The target is the Antitoxin SocA-like Panacea domain-containing protein from bacteria, possibly a single domain of it.

Target sequence: MQPWYNSRKAAQIAAFFAIREGGRIAVLKAVKLIYLSERRFMNAFDSSMLRDQLVSMEHGPVNSITLNQINGLTDNKDEWSEFVTDREDHCYSIPNSGMNVDRLDELSRAEIQTLEETWTEFGHMDQWQIRDYTHDNCPEWEDPDFSSQPIPYSRVFKFLGKAEPEELEKKIVRERTLDAIFHT

Starting nanobody (VHH), numbered sequentially along the chain: QVQLQESGGGLVQPGGSLRLSCSASGSISSFDELGWYRQALGKQRELVANIVFGFLTNYIDSVKGRFTISRDNAKNMVYLQMNSLKPEDTAVYFCNAANLGLMPGDDDGNYWGQGTQVTVSS

All structures and binding effects described here were predicted by computation, and none was measured in an experiment.

## Step 1: L100I

The first mutation, L100I, changed a CDR3 leucine that rested against target L73. Predicted binding stayed put. Isoleucine kept that contact and also reached target N71, suggesting that either isomer could cover this hydrophobic spot. The starting design remained the parent sequence, the best so far and the basis for the next step.

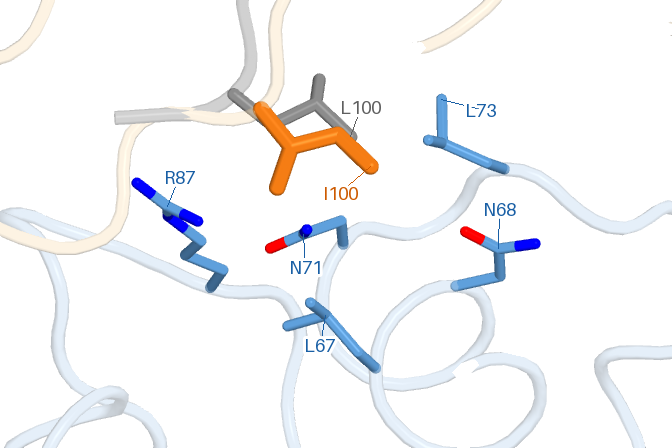
Close-up of L100I near target N71 and L73, with the old side chain gray, the new one orange and target residues blue. Dashes in these pictures mark polar contacts in a single prediction; the text goes by what most predictions agree on, which may be fewer bonds.

## Step 2: L102H

L102H replaced a CDR3 leucine that lay against target H59 and L67. Predicted binding to the target was severely impaired, and the mutation was dropped. The variant could not be placed reliably, so its contacts are unknown. A flat, polar imidazole may have been a poor substitute for an aliphatic side chain beside L67.

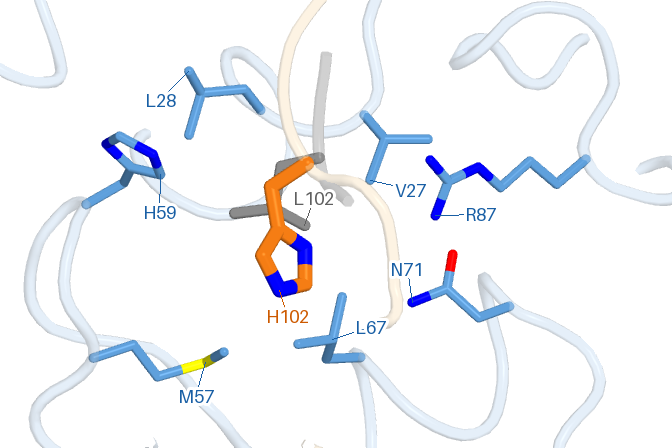
L102H with target L28, H59 and L67.

## Step 3: G101R

The backbone of G101, in CDR3, hydrogen-bonded to target R87 and H90. G101R pushed predicted binding downward and was discarded. No dependable binding geometry emerged. Arginine may have crowded the loop, and it would have brought a positive charge close to R87.

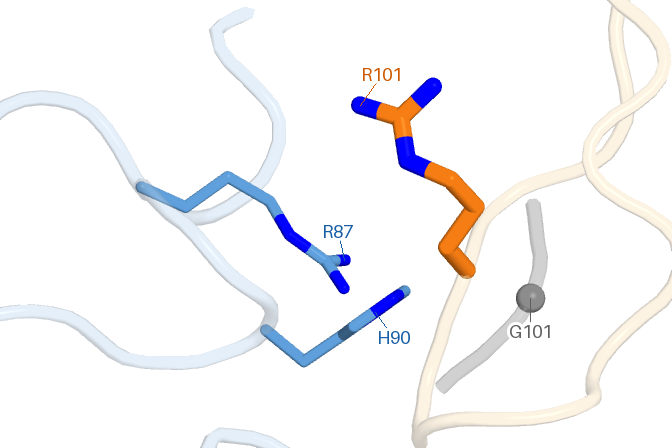
G101R with target R87 and H90.

## Step 4: L102N

L102N returned to the leucine beside target H59 and L67. This mutation was predicted to reduce binding sharply and was not kept. Again the modelled complex was too uncertain to interpret. Asparagine is near leucine in size but polar, so the two substitutions together pointed to a need for hydrophobic contact here.

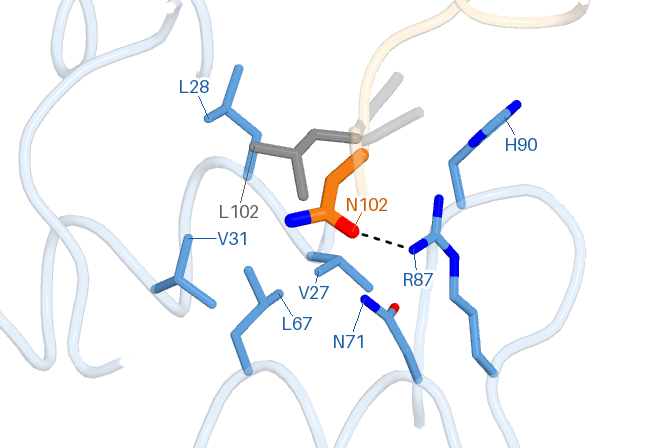
L102N with target V27, L28 and L67.

## Step 5: N50I, F55L and L102Y

This step combined N50I and F55L in CDR2 with L102Y in CDR3. N50 had grazed target L73, F55 had leaned on target Q53, V55 and P150, and L102 had met target H59 and L67. In the triple variant, the binder's predicted hold was much weaker, so the parent sequence stood. With no trustworthy model of the complex, the loss could not be assigned to one mutation, although it fitted the earlier sensitivity of position 102.

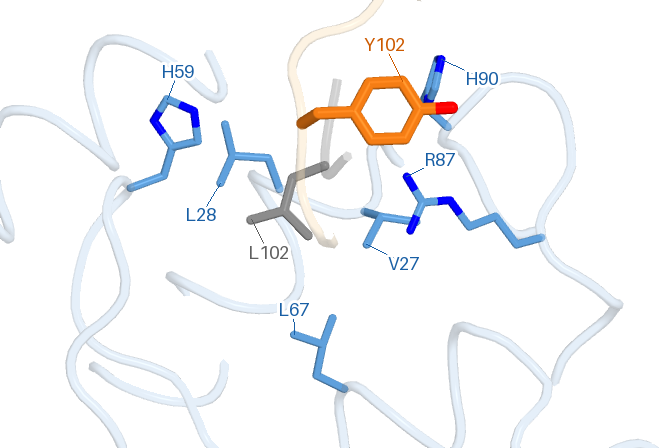
L102Y with target L28, H59 and L67.

## Step 6: V52L

V52L lengthened a CDR2 side chain that touched target L73. Predicted binding stayed about level, and valine was retained. Leucine contacted target N68 instead of L73. Binder F53 gained contact with target V55, binder L56 with target Q53, and binder N58 formed a hydrogen bond to target Q2. Framework D61 also lost its proximity to the like-charged target D75. These rearrangements apparently balanced out.

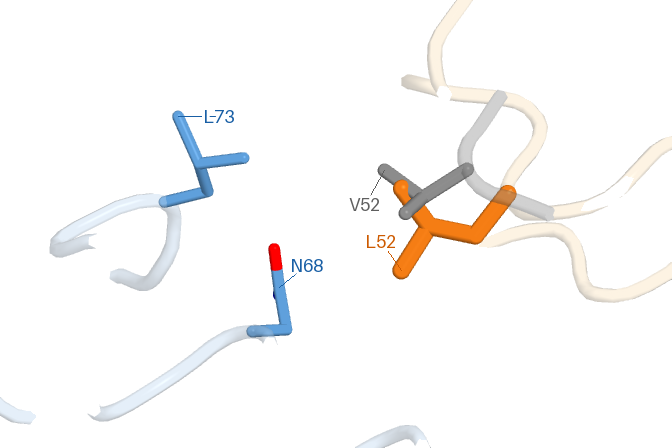
V52L with target N68 and L73.

## Step 7: S30P

S30P put proline in place of a CDR1 serine that sat against target F146. Predicted binding was preserved, leaving the parent sequence unchanged. Proline only brushed F146, and binder D61 again moved away from target D75. The serine contact probably contributed little.

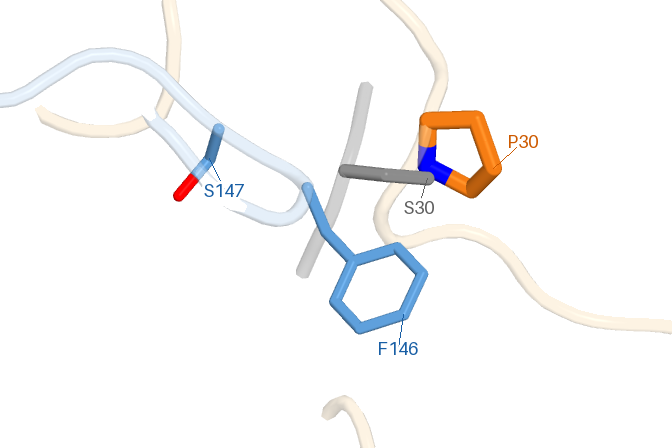
S30P with target F146 and S147.

## Step 8: F53H

In CDR2, F53 nestled against target M57, S64 and L67, while its backbone hydrogen-bonded to target S148. F53H pushed predicted binding upward, and the variant became the parent sequence.

Histidine kept the contacts with M57, S64 and L67 and hydrogen-bonded to S64, while the S148 bond disappeared. A ring that could both fill space and pair with a hydroxyl plausibly suited this partly polar site. In CDR3, the backbone bond to target H90 passed from G101 to M103. The proximity of binder D61 to target D75 was lost too, but that had brought no gain in the previous two steps.

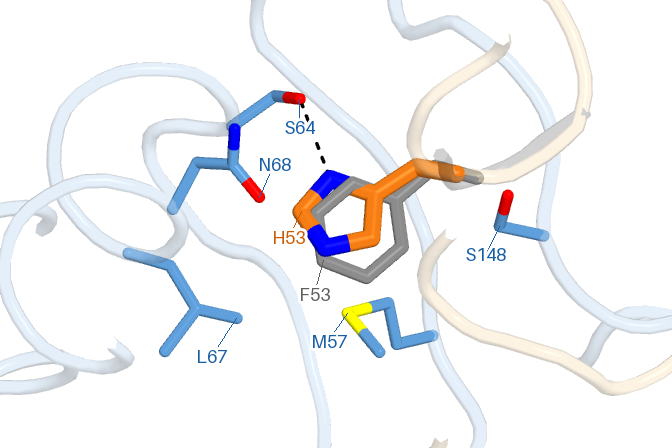
F53H with target M57, S64, L67 and S148.

## Step 9: E33A

E33A shortened a CDR1 glutamate that lay against target L73. The mutation was predicted to enhance binding and was carried forward with H53.

Alanine still touched L73. Binder N50 now hydrogen-bonded to the L73 backbone, binder I60 contacted target D75, and binder D106 bonded to target H59 as it had at the start. The M103 backbone bond to target H90 was lost. Burying a carboxylate against leucine is costly, so removing the charge probably let this region settle more comfortably.

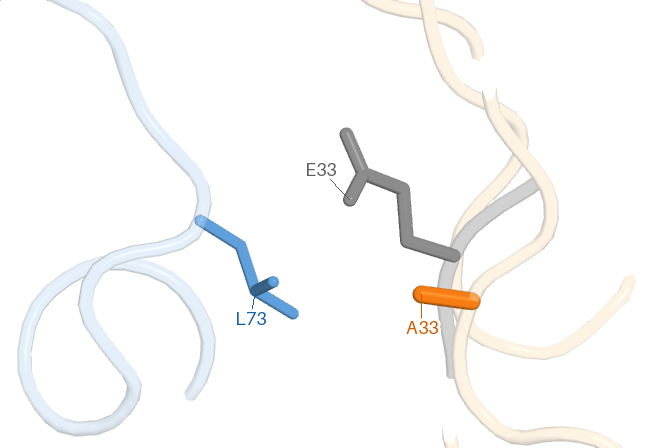
E33A with target L73.

## Step 10: S29A, H53I and N58Q

Here S29A in CDR1 accompanied H53I and N58Q in CDR2. S29 had skimmed target F146 and S147, H53 had contacted target M57, S64 and L67 with a hydrogen bond to S64, and N58 had just reached target N68. In this variant, the binder's predicted hold was stronger, and all three mutations entered the parent sequence.

A29 settled against F146. I53 kept M57 and L67, gave up S64, and made a backbone hydrogen bond to N68. The longer Q58 bonded to the backbone of target L73 and touched T74. Binder G54 gained a backbone bond to target Q53, and binder L56 contacted target I65. Meanwhile binder F55 left target Q53 and V55, and binder I60 left target D75. Better nonpolar fit and new backbone bonds may have outweighed the losses, but no single mutation could be credited.

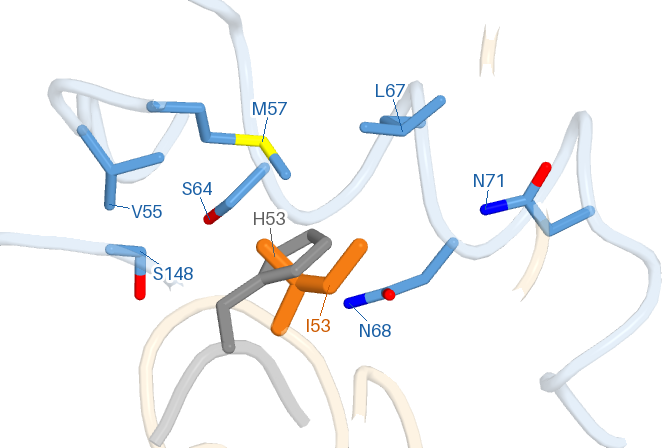
H53I with target M57, S64, L67 and N68.

## Step 11: S30G

S30G removed a CDR1 side chain that by now only grazed target S147. Predicted binding stayed put, and serine remained. Glycine made the same marginal contact. As with proline, the result suggested that little depended on this side chain.

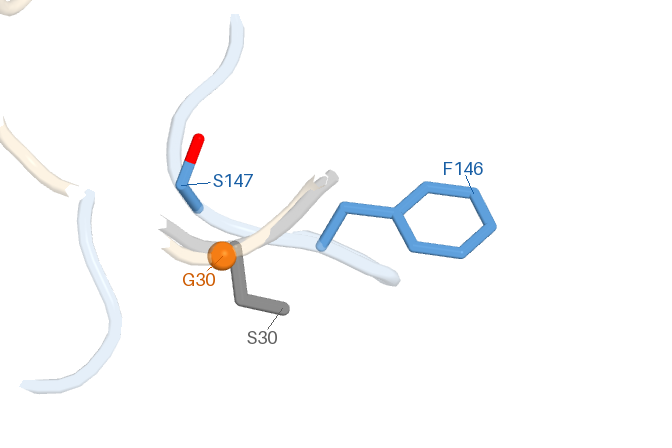
S30G with target F146 and S147.

## Step 12: I53T, L56T and G101N

This step introduced I53T and L56T in CDR2 and G101N in CDR3. I53 had touched target M57 and L67 and bonded through its backbone to N68. L56 had rested on target I65, and the G101 backbone had bonded to target R87. Predicted binding was heavily impaired, and the set was rejected. The variant had no reliable placement. The threonines may have weakened hydrophobic contacts, or asparagine may have disturbed the CDR3 backbone, but these effects could not be separated.

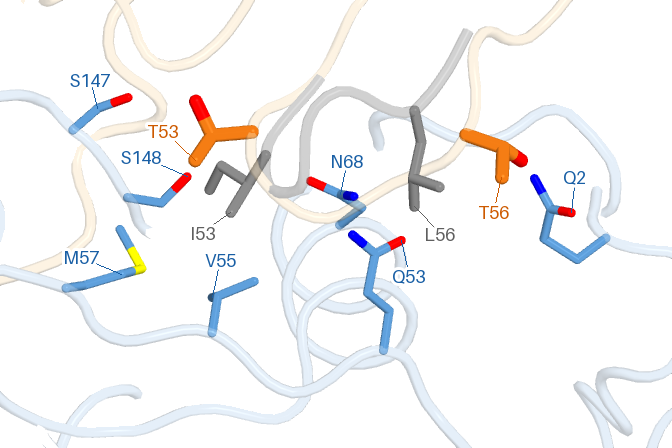
I53T and L56T, laid onto the earlier design's pose, with target Q53, V55, M57 and N68.

## Step 13: I53L

I53L exchanged the isoleucine at target M57, L67 and N68 for its isomer. It pushed predicted binding steeply downward, so isoleucine stayed.

Leucine touched M57 and S64 but lost the L67 contact and the backbone bond to N68. Neighbouring G54 lost its bond to target Q53, and a regained bond from the M103 backbone to target H90 did not compensate. Phenylalanine, histidine and isoleucine had all reached L67, which suggests that the shape needed to fit this site mattered more than hydrophobicity alone.

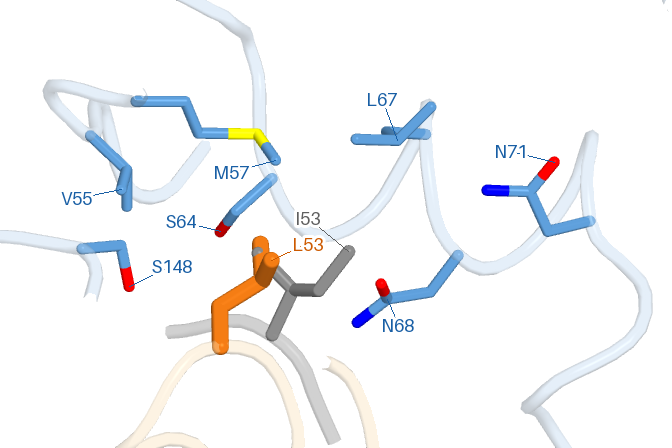
I53L with target M57, S64, L67 and N68.

## Step 14: M103L

M103L altered a CDR3 methionine that lay against target L28 and W128. It was predicted to have little effect on binding and was not adopted. Leucine kept both contacts, added target H59 and Q127, and made a backbone bond to target H90, while binder L102 lost touch with target L67. That loss may have offset the gains, or position 103 may simply have mattered little.

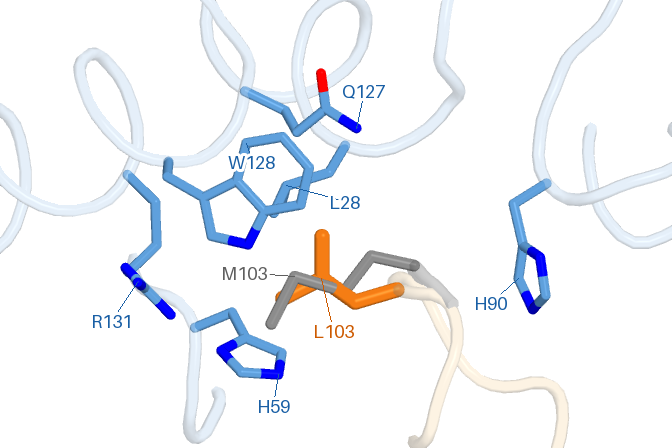
M103L with target L28, H59, H90, Q127 and W128.

## Step 15: N50W, G54S and D108Q

N50W and G54S in CDR2 were combined with D108Q in CDR3. Each original residue made a hydrogen bond: N50 to the target L73 backbone, G54 through its own backbone to target Q53, and D108 to target H90. The variant's predicted hold on the target was far weaker, and the parent sequence was kept.

W50 lay against L73 and T74 without the hydrogen bond, and S54 made only glancing contact with target Q53, V55, S64 and S148. Q108 still bonded to H90. The lost CDR2 bonds offer a plausible explanation, though the mutations were not tested apart.

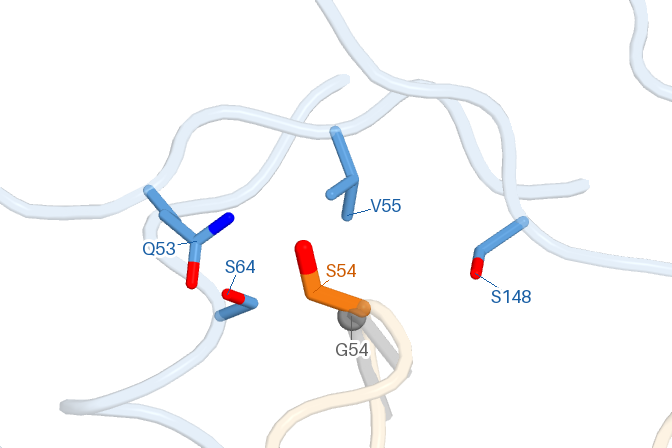
G54S with target Q53, V55, S64 and S148.

## Step 16: G54A

G54A added just a methyl group to the CDR2 glycine whose backbone bonded to target Q53. Predicted binding went down, and glycine was retained. Like serine, alanine lost the bond and merely brushed target Q53, V55, S64 and S148. The loop probably needed glycine's small size or backbone freedom to make this approach.

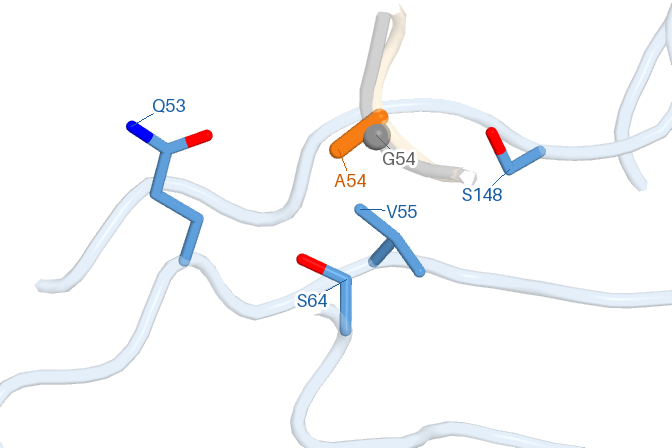
G54A with target Q53, V55, S64 and S148.

## Step 17: M103S

M103S put a small polar residue in place of the methionine at target L28 and W128. Predicted binding was preserved, and the parent sequence stood. Serine still touched both residues, and binder L102 gained a backbone-to-backbone hydrogen bond with L28. Since methionine, leucine and serine fared alike, a large hydrophobic side chain seemed unnecessary here.

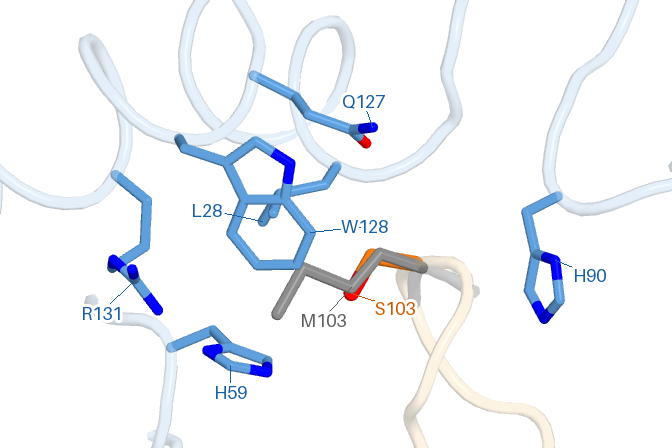
M103S with target L28 and W128.

## The resulting design

The best design came from step 10 and differed from the start by S29A, E33A, F53I (by way of histidine) and N58Q. Its predicted binding was far better than that of the starting nanobody, with moderate confidence in the modelled interface.

Final sequence: QVQLQESGGGLVQPGGSLRLSCSASGSIASFDALGWYRQALGKQRELVANIVIGFLTQYIDSVKGRFTISRDNAKNMVYLQMNSLKPEDTAVYFCNAANLGLMPGDDDGNYWGQGTQVTVSS

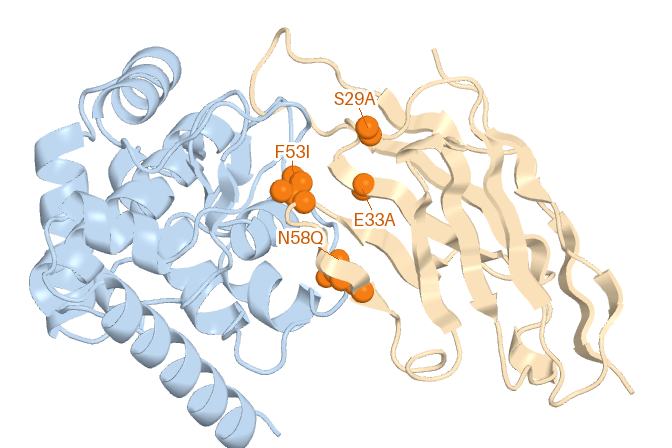
The whole final complex, with the target pale blue, the binder pale orange and side chains that differ from the start shown as orange spheres.

## What this target wants from a binder

The predictions favor an interface carried by CDR2 and CDR3. In CDR2, they favor a residue at position 53 that reaches both target M57 and L67, with isoleucine far ahead of leucine, followed by glycine at 54 for the backbone bond to target Q53. Around target L73, they favor small, uncharged alanine over glutamate at binder position 33. The best model also has N50 and Q58 bonding to the L73 backbone, L56 against target I65 and A29 against target F146, although these were never tested singly.

In CDR3, the predictions favor glycine at 101 beside target R87 and leucine at 102 against target L28, H59 and L67. Binder D106 and D108 add modelled hydrogen bonds to target H59 and H90. Positions 30, 52, 100 and 103 tolerated the substitutions tried without predicted gain. The changes to avoid are polar residues at 102, arginine at 101, a side chain at 54, and replacements at 53 that give up contact with target L67.